Q: The target is a RidA family protein from the Terrabacteria group, and the binder is an antibody Fv with chains VH and VL, each numbered sequentially.
Target sequence: MPLEDKATRLRIMREIAKYDMDTSLMNCSVINGVVYIDGRVSPMRSAGAPTDLRRVFENLEDTFRGMRDIQDVVIAVAYDTS
Starting binder: VH: EVQLQQSGAELVKPGASVKLSCTASGFTFTNYFIHWVKQRPEQGLEWIGRIDLYLGITKYDPKFQGKATITADTSSNSAYLQLSSLTSEDTAVYYCSREYSGDPDDYWGQGTLVTVSA VL: DIQMTQSPSSLSASLGGKVTITCKASQDVGELLAWYQHKPGKGPRLLIHYGSILHPGIPSRFSGSGSGRDYSFSISNLEPEDIATYYCLQEGYSPTFGGGTKLEIK

The two are predicted to dock like this:
């Protein structure tokens, strides 16, 4: 992974990590500035954990599209309900 | 120019509550996180929690659950840290910091000293 | 809950020398680890983010490395202004500071 894409991926992962969500089955890659996020995301039971994961990822997508050096964002995650 | 201005020092009695403020200028207050950090000389830095200013979601370190309440008022560009049931262990300098989503952040307020004394 | 073990808790070193500080996380933090400098009367100062990336304006004598659970931070060519307390901060989960390392220069 090129250094720029690795740095971008870490930046993406840091933003996702701000929310209490189970991302153990989620995948994130960055190729030539294009962010790909897929796999599965599940809710957590901790205090303060979001219940509307789709809304969280809609906000995250807007945030990512506003970042410098991101050319495009493709989010295709499945949201588990439990 | 980005600035975070914190409220002045507090001298308070055990059992009371205090509310600290952090006022931002030089950026739009939405789309950011505000973090609060406690600093005691002998115990170092402790992350208290943060607030997502867009979604309104807060997160706290478990040690501060029930002790700390973080709120924000975007119309005044301010975030607040309320500390309840004060004890001598709450005597510390409290810092706020701004985190813009996606960028490394190095904007900190000047700190607010809280002294809990009988 | 993530535990951060920072070592050593204090250091004494000579001007022009080199020091190394380590942080070990109780879980893999995915290189989401930062290093801060803190001096009395001032807010903390970010030095290194994402384990190894130097923050803009920070001298190259500061460096970081590591992955997974194990991270190192070094200062070479020590100068008097480096007298401070240094902290790691993991951001892969609920942020957690290490216990800090107080650096003194003889």
């Amino acid at each position: 992974m090129p250094l720029e894409d690795k740095a971008t991926r870490l930046r993406i992962m840091r933003e996702i990590a701000k929310y209490d969500m189970d991302t153990s089955l989620m995948n994130c890659s960055v190729i030539n500035g294009v962010v790909y996020i897929d796999g599965r995301v599940s809710p957590m039971r901790s205090a303060g954990a979001p219940t509307d994961l789709r809304r969280v990822f809609e906000n995250l997508e807007d945030t990512f599209r506003g970042m410098r050096d991101i050319q495009d964002v493709v989010i295709a995650v499945a949201y588990d309900t439990s | 120019e980005v600035q975070l201005q914190q409220s002045g020092a507090e001298l308070v009695k055990p059992g009371a509550s205090v509310k600290l403020s952090c006022t931002a200028s030089g950026f739009t207050f939405t789309n950011y996180f505000i973090h609060w950090v406690k600093q005691r000389p002998e115990q170092g830095l402790e992350w208290i929690g943060r607030i997502d200013l867009y979604l309104g979601i807060t997160k706290y370190d478990p040690k501060f659950q029930g002790k700390a309440t973080i709120t924000a008022d975007t119309s005044s560009n301010s975030a607040y840290l309320q500390l309840s049931s004060l004890t001598s262990e709450d005597t510390a300098v409290y810092y706020c910091s701004r985190e813009y989503s996606g960028d490394p952040d190095d904007y900190w307020g000047q700190g607010t000293l809280v002294t809990v004394s009988a | 809950d993530i535990q951060m073990t920072q070592s050593p808790s204090s250091l004494s070193a000579s001007l022009g020398g080199k020091v190394t500080i380590t942080c070990k996380a109780s879980q893999d933090v995915g290189e989401l680890l930062a290093w801060y400098q803190h001096k009395p009367g001032k807010g903390p100062r970010l030095l290194i983010h994402y384990g190894s990336i130097l923050h803009p304006g920070i001298p190259s004598r500061f460096s970081g490395s590591g992955s997974g659970r194990d991270y190192s931070f070094s200062i070479s060519n020590l100068e008097p202004e480096d007298i401070a307390t240094y902290y790691c901060l993991q951001e892969g989960y609920s942020p957690t500071f290490g216990g800090g390392t107080k650096l003194e220069i003889k």
What do the structures and outcomes rest on?

A: On computation alone: a structure prediction model supplies the complexes, and its scoring of the interface supplies every effect on binding, so nothing here is measured.

Q: The first step edits the starting binder with VH Arg50→Pro/Glu99→Ile. Arg50, in CDR-H2, packs against the target's Lys18 and hydrogen-bonds to its backbone. Glu99, in CDR-H3, forms salt bridges with target Arg14 and Lys18, though target Glu15 lies close by with the same charge. Is binding to the target predicted to be enhanced?

A: No, it is predicted to be much diminished, and the starting binder remains the current lead. The model can't place Pro50 or Ile99 reliably, so their new contacts can't be read. Both edits remove a charged side chain that engages the target, which probably contributes, but their effects can't be separated.

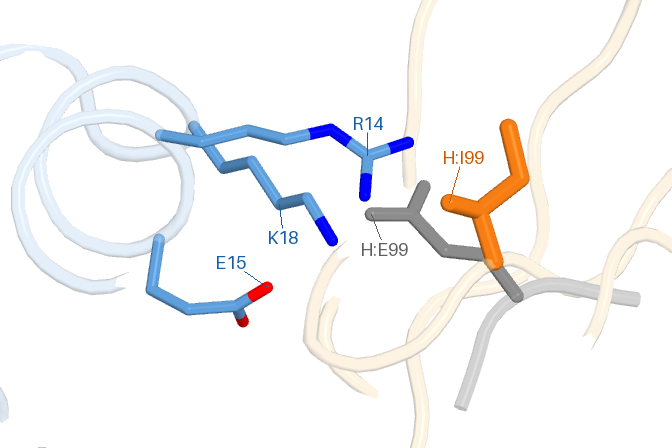
VH Glu99→Ile near target Arg14, Glu15 and Lys18, with the old side chain in gray, the new one in orange and the target's residues in blue. Each close-up shows one of several predicted models, with close polar atoms joined by dashes; the description keeps to bonds found in a majority of the models.

Q: The next step is VH Ile57→Val with VL Glu91→Asp. Ile57, in CDR-H2, packs on target Tyr19; Glu91, in CDR-L3, packs on target Arg14 and forms a salt bridge with it. Would this pair leave the binder binding the target any differently from the current lead?

A: Yes, more weakly, by prediction, so neither edit is kept. Val57 still packs on Tyr19 and also reaches target Pro50, while Asp91 keeps both its packing and its salt bridge with Arg14. Elsewhere, VH Lys59 no longer packs on target Asp20, nor VL Leu32 on target Met13. Both new side chains are one carbon shorter, so a looser fit is a reasonable inference.

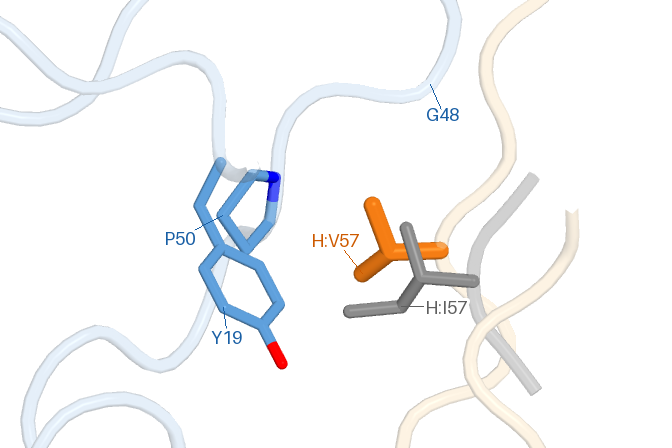
VH Ile57→Val beside target Tyr19, Gly48 and Pro50.

Q: Now VH Tyr54→Val with VL Glu31→Gly. Tyr54, in CDR-H2, packs on target Asn59, and Glu31, in CDR-L1, forms a salt bridge with target Lys6. What consequence is predicted for binding?

A: None; predicted binding is essentially unchanged, and the current lead stays as it was. Val54 makes only marginal contact with target Arg55 and Asn59, Gly31 has no lasting contact, and VL Leu32 loses its packing on Met13. Perhaps neither original side chain contributes much, though one edit could be offsetting the other.

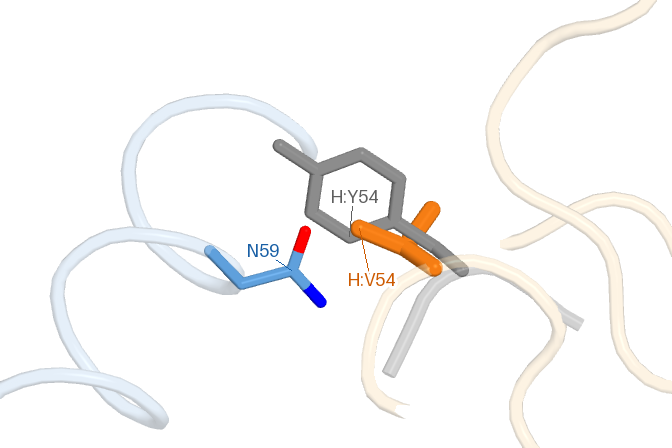
VH Tyr54→Val beside target Asn59.

Q: Next comes VH Asp52→Trp/Asp103→Tyr. Asp52, in CDR-H2, hydrogen-bonds to target Tyr19; Asp103, in CDR-H3, forms a salt bridge with target Arg11. Would you expect this pair to destabilise the complex?

A: Yes, the complex is likely destabilised, and by a wide margin in the prediction, so both aspartates stay. Neither Trp52 nor Tyr103 has a trustworthy placement. Swapping two small acidic side chains for large aromatic ones removes negative charge and adds bulk, a plausible cause that can't be assigned to one position.

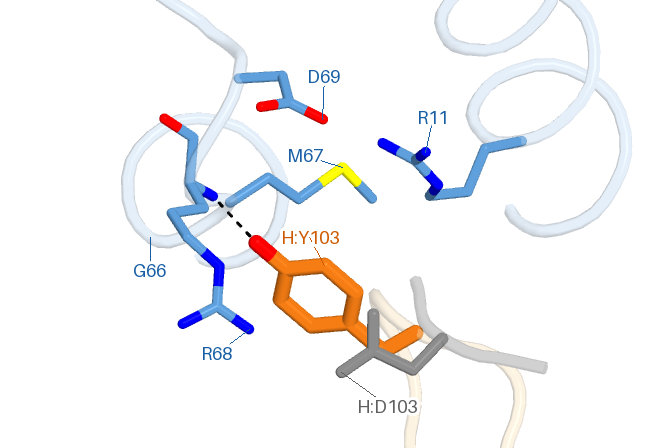
VH Asp103→Tyr near target Arg11, Gly66, Met67, Arg68 and Asp69.

Q: This step returns to VH Tyr54→Val, now with VH Ser101→Lys. Tyr54 again starts out packed on target Asn59, while Ser101, in CDR-H3, only grazes target Glu15, Lys18 and Thr63. Is the pair predicted to strengthen or weaken the complex?

A: It strengthens it, plainly, in the prediction, and both edits enter the current lead. Lys101 hydrogen-bonds to target Tyr19 and Asn59, while Val54 again has only marginal contact. VH Leu55 gains a backbone hydrogen bond to target Arg55, and VH Lys59 loses its packing on Asp20. The longer, polar lysine probably helps by reaching partners that serine did not, but Val54's share isn't isolated.

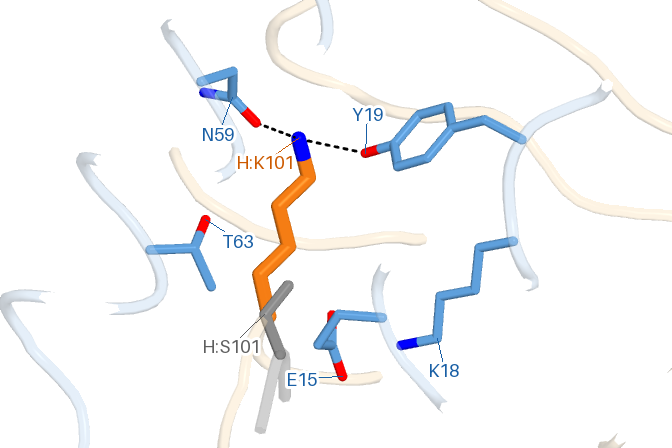
VH Ser101→Lys among target Glu15, Lys18, Tyr19, Asn59 and Thr63.

Q: With VH Val54 and Lys101 in place, the edit is VH Leu55→His/Gly102→Thr. Leu55, in CDR-H2, packs on target Tyr19, Arg55, Val56 and Asn59, and its backbone bonds to Arg55. Gly102, in CDR-H3, makes a backbone hydrogen bond to target Glu15. Is binding predicted to be enhanced?

A: No, predicted binding is diminished, and both edits are dropped. His55 packs only on Asn59. Thr102 shifts its backbone bond to target Arg11 and packs on target Met67. VH Lys101 loses both its hydrogen bonds, and VH Ile57 its packing on Tyr19. Polar histidine likely suits the leucine's packing site less well, though Thr102 may share the blame.

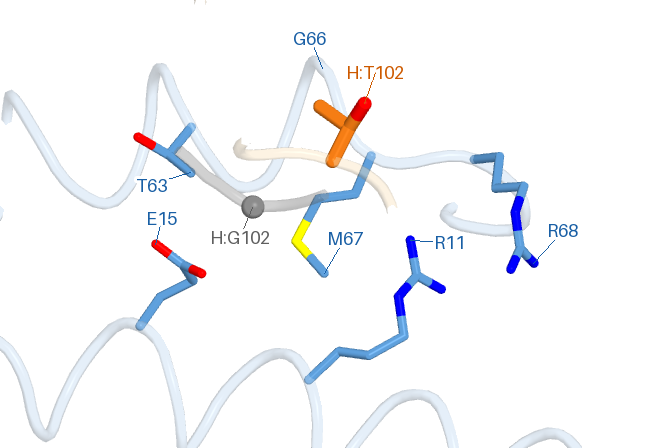
VH Gly102→Thr near target Arg11, Glu15, Thr63, Gly66, Met67 and Arg68.

Q: Another edit at that glycine: VH Gly102→Asn, with VL Leu32→Met. Gly102 still has its backbone bond to target Glu15, and Leu32, in CDR-L1, packs on target Leu10, Met13 and Arg14. Would the binder bind any differently from the current lead?

A: Yes, more weakly, according to the prediction, so the lead keeps Gly102 and Leu32. Asn102 makes a backbone hydrogen bond to Arg11, and its side chain bonds to the backbone of Thr63. Met32 keeps Leu10 and Arg14 but loses Met13, and VH Lys101 loses its bond to Tyr19. Any side chain at 102 may disturb the local fit, but the pair leaves this unproven.

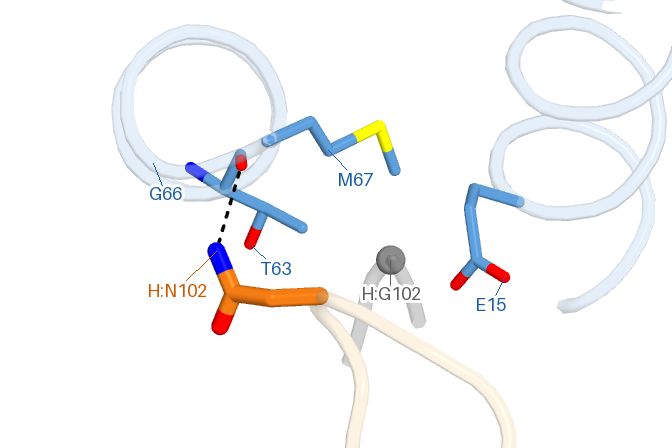
VH Gly102→Asn near target Glu15, Thr63, Gly66 and Met67.

Q: Next, VH Asp52→Gly with VL Tyr50→Trp. Asp52 hydrogen-bonds to target Tyr19, and Tyr50, in CDR-L2, packs on target Leu10, Arg11 and Arg14. What does the prediction show for binding?

A: Binding becomes much weaker in the prediction, and the current lead stands. Gly52 has no stable contact, and Trp50 packs only on Arg11. VH Lys101 loses both hydrogen bonds and VH Leu55 its backbone bond. Glycine has no side chain to replace aspartate's bond, which probably contributes, alongside an unknown share from Trp50.

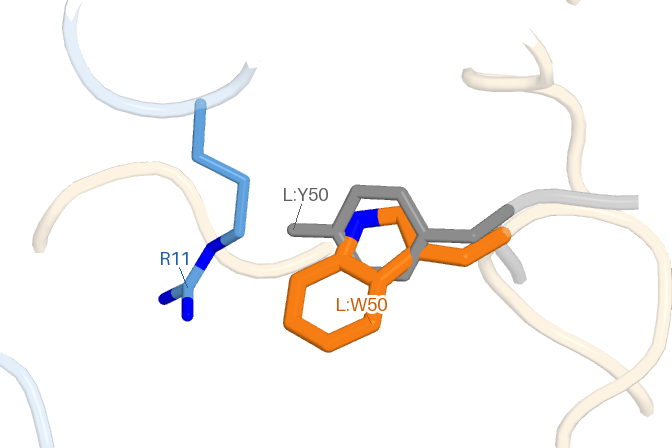
VL Tyr50→Trp beside target Arg11, with the old binder laid onto the new pose.

Q: Consider VH Leu55→Phe with VL Leu32→Arg. Leu55 packs on target Tyr19, Arg55, Val56 and Asn59 and has its backbone bond to Arg55; Leu32 packs on target Leu10, Met13 and Arg14. Is the complex likely to be destabilised?

A: Yes, it is likely destabilised, so neither edit is carried forward. Phe55 keeps all four packing partners but not the backbone bond. Arg32 has only slight contact with target Ala17. VH Asn31 gains hydrogen bonds to Asn59 and Thr63, while VH Ile57 trades Tyr19 for Gly48. A likely problem is placing arginine's positive charge where leucine had packed near Arg14.

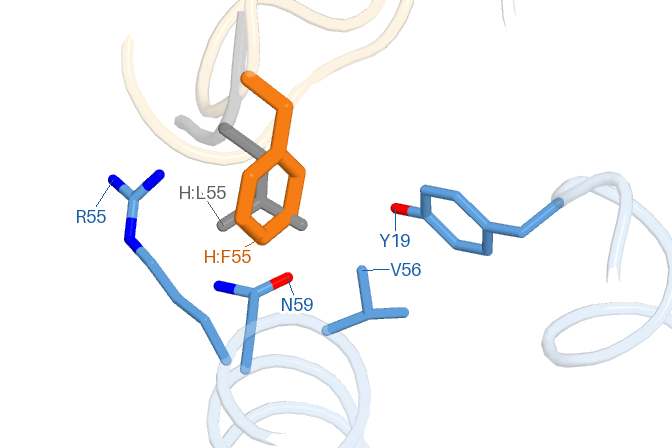
VH Leu55→Phe against target Tyr19, Arg55, Val56 and Asn59.

Q: Now VH Asp52→Asn/Gly102→Thr. Asp52 hydrogen-bonds to target Tyr19, and Gly102 has its backbone bond to target Glu15. Does the pair strengthen or weaken the predicted complex?

A: It weakens it greatly, and the lead is unchanged. Asn52 keeps the bond to Tyr19, but Thr102 merely brushes target Gly66 and Arg68. VH Lys101 gives up both hydrogen bonds and packs on Thr63, VH Asn31 gains a bond to Asn59, and VH Leu55 loses its backbone bond. Since Asn52 keeps its bond, the loss of aspartate's negative charge may matter, but Thr102 clouds that inference.

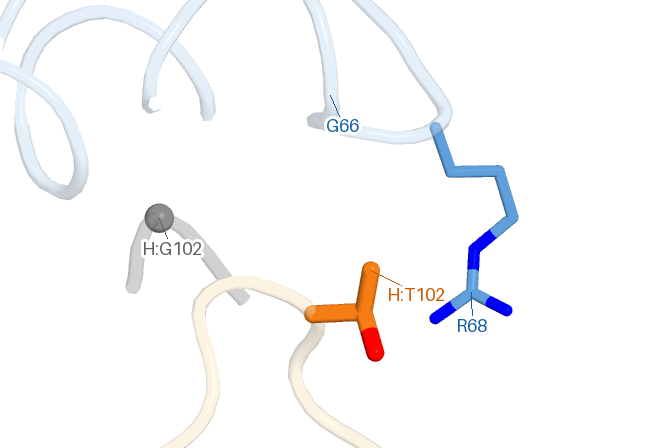
VH Gly102→Thr near target Gly66 and Arg68, with the old binder laid onto the new pose.

Q: What about VH Ile57→Val/Gly102→Pro? Ile57 packs on target Tyr19, and Gly102 makes its backbone bond to target Glu15. Is binding predicted to be enhanced?

A: No, it is predicted to be greatly diminished, so Ile57 and Gly102 remain. Val57 still packs on Tyr19, and Pro102 packs on Thr63 and Met67. There are even gains: VH Asp52 packs on Tyr19, VH Lys59 bonds to the backbone of Ala17, and VH Pro104 packs on Arg14. The lost backbone bond at 102 may count for more than this added packing.

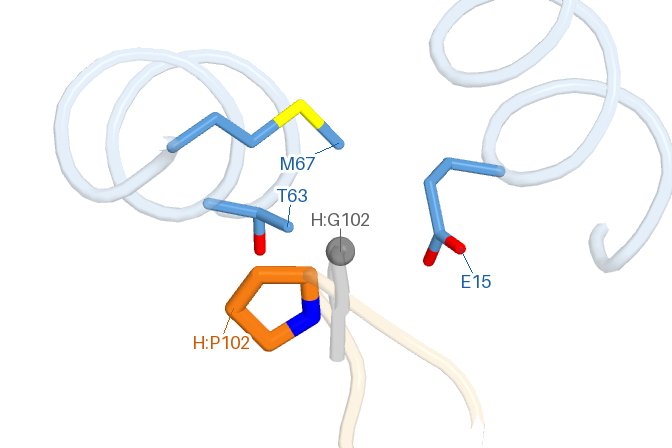
VH Gly102→Pro near target Glu15, Thr63 and Met67.

Q: Turning to CDR-L1, the edit is VL Gly30→Glu/Leu32→Ile. Gly30 lightly touches target Leu10, and Leu32 packs on Leu10, Met13 and Arg14. Would the binder bind differently from the current lead?

A: Yes, more strongly, in the prediction, and both edits join the lead. Glu30 still only skims Leu10, and Ile32 packs on Arg14 alone, so the listed contacts don't explain the gain. Glu30's negative charge may suit a target surface rich in lysine and arginine, but nothing separates its effect from Ile32's.

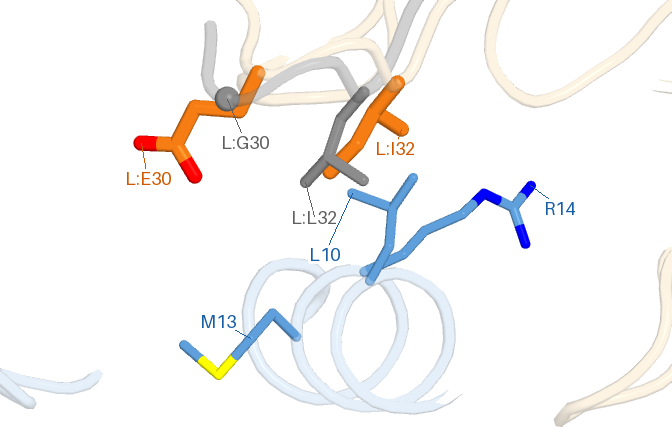
VL Gly30→Glu and Leu32→Ile near target Leu10, Met13 and Arg14.

Q: From this lead, with VL Glu30 and Ile32 added, the edit is VH Lys101→Tyr with VL Ile32→Leu. Lys101 hydrogen-bonds to target Tyr19 and Asn59 and packs on Thr63; Ile32 packs on Arg14. What is the predicted consequence?

A: Binding becomes far weaker in the prediction, so Lys101 and Ile32 stay. Neither new side chain is placed with confidence. Replacing a flexible, charged lysine with a bulky aromatic ring is the likelier problem, since earlier leads carried Leu32, though beside Gly30 rather than Glu30.

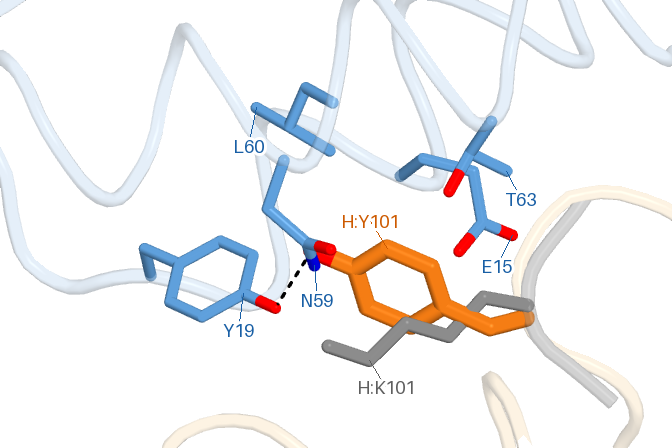
VH Lys101→Tyr near target Glu15, Tyr19, Asn59, Leu60 and Thr63.

Q: The next edit is VH Arg50→Glu/Lys101→Asn. Arg50 packs on target Lys18 and bonds to its backbone; Lys101 bonds to Tyr19 and Asn59 and packs on Thr63. Would this destabilise the complex?

A: Yes, the complex is likely destabilised, and the lead is retained. The binder settles in a different pose: Glu50 forms a salt bridge with target Lys6, and Asn101 packs on target Arg9 and makes a backbone hydrogen bond to it. Reversing the charge at 50 may help drive the shift, but the shorter Asn101 could too.

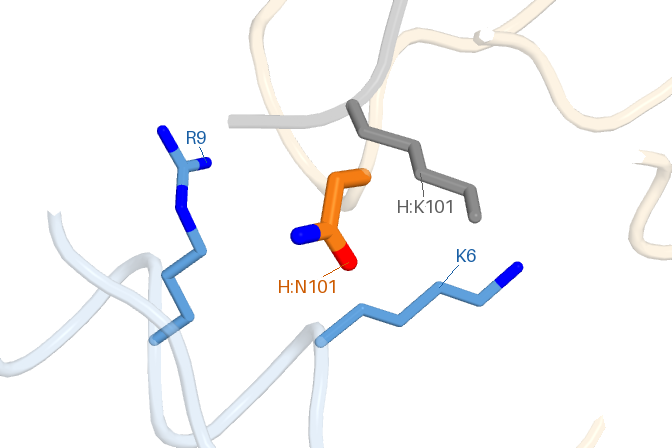
VH Lys101→Asn near target Lys6 and Arg9, with the old binder laid onto the new pose.

Q: Next is VH Tyr32→Ser/Asp106→Met. Neither Tyr32, in CDR-H1, nor Asp106, in CDR-H3, has a stable contact with the target. Is the complex predicted to be strengthened or weakened?

A: It is plainly strengthened in the prediction, and both edits are adopted. Ser32 still has no stable contact, and Met106 only touches the edge of Arg14. VH Val54 now packs on Asn59, but VH Leu55 loses its backbone bond to Arg55 and VH Asp103 its salt bridge with Arg11. These contacts don't account for the gain, and the edits' shares are unknown.

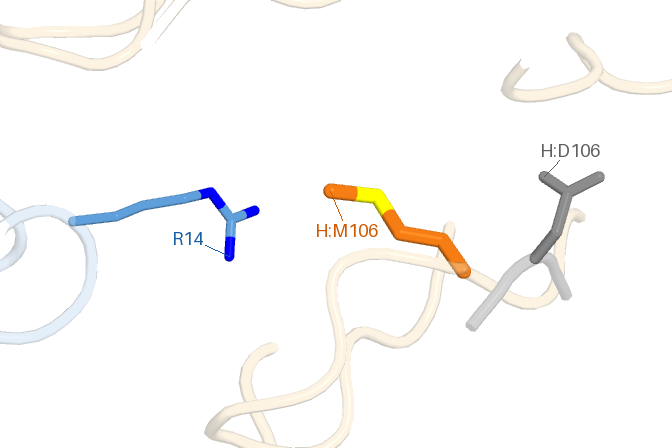
VH Asp106→Met beside target Arg14.

Q: Which design is the overall best?

A: The one from this last step, predicted to bind far better than the starting binder. It carries VH Tyr32→Ser/Tyr54→Val/Ser101→Lys/Asp106→Met and VL Gly30→Glu/Leu32→Ile.
Final binder: VH: EVQLQQSGAELVKPGASVKLSCTASGFTFTNSFIHWVKQRPEQGLEWIGRIDLVLGITKYDPKFQGKATITADTSSNSAYLQLSSLTSEDTAVYYCSREYKGDPDMYWGQGTLVTVSA VL: DIQMTQSPSSLSASLGGKVTITCKASQDVEEILAWYQHKPGKGPRLLIHYGSILHPGIPSRFSGSGSGRDYSFSISNLEPEDIATYYCLQEGYSPTFGGGTKLEIK

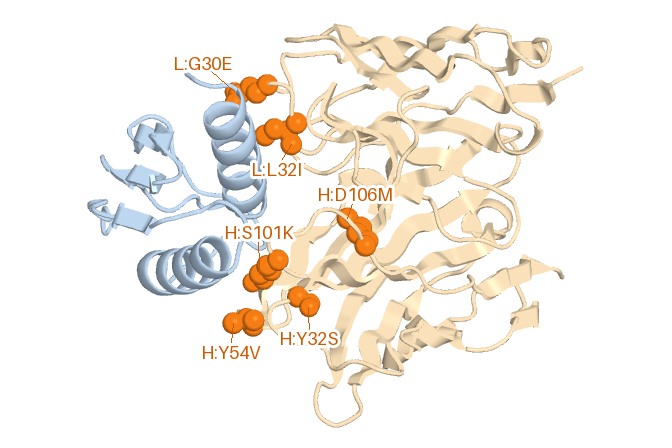
The whole final complex, with the target in pale blue, the binder in pale orange and the side chains that differ from the start as orange spheres.

Q: What does this target want from a binder?

A: The predictions favor charge matched to a basic helix. VH Glu99 meets target Arg14 and Lys18, VL Glu91 meets Arg14, and VH Arg50 holds the backbone of Lys18. Avoid proline or glutamate at VH 50, isoleucine at VH 99 and, more tentatively, aspartate at VL 91. VH 52 should stay aspartate: tryptophan, glycine and asparagine all come with large predicted losses, though always beside another edit.

Around target Tyr19 and Asn59, the predictions favor aliphatic side chains at VH 55 and 57, namely leucine and isoleucine, with lysine at VH 101. Histidine or phenylalanine at 55, valine at 57, and tyrosine or asparagine at 101 all appear in weaker designs. VH 102 is best left as glycine: threonine, asparagine and proline each lose its backbone bond to Glu15 and fare worse, again in pairs.

On VL, keep Tyr50 and a compact aliphatic residue at 32. Isoleucine appears in the best design, while methionine and arginine accompany losses. Some contacts look expendable: VH Asp103's salt bridge disappears as the prediction improves, and removing VL Glu31 alongside VH Tyr54 changes little. Counting contacts is therefore not enough, and the paired edits behind each gain still need testing one at a time.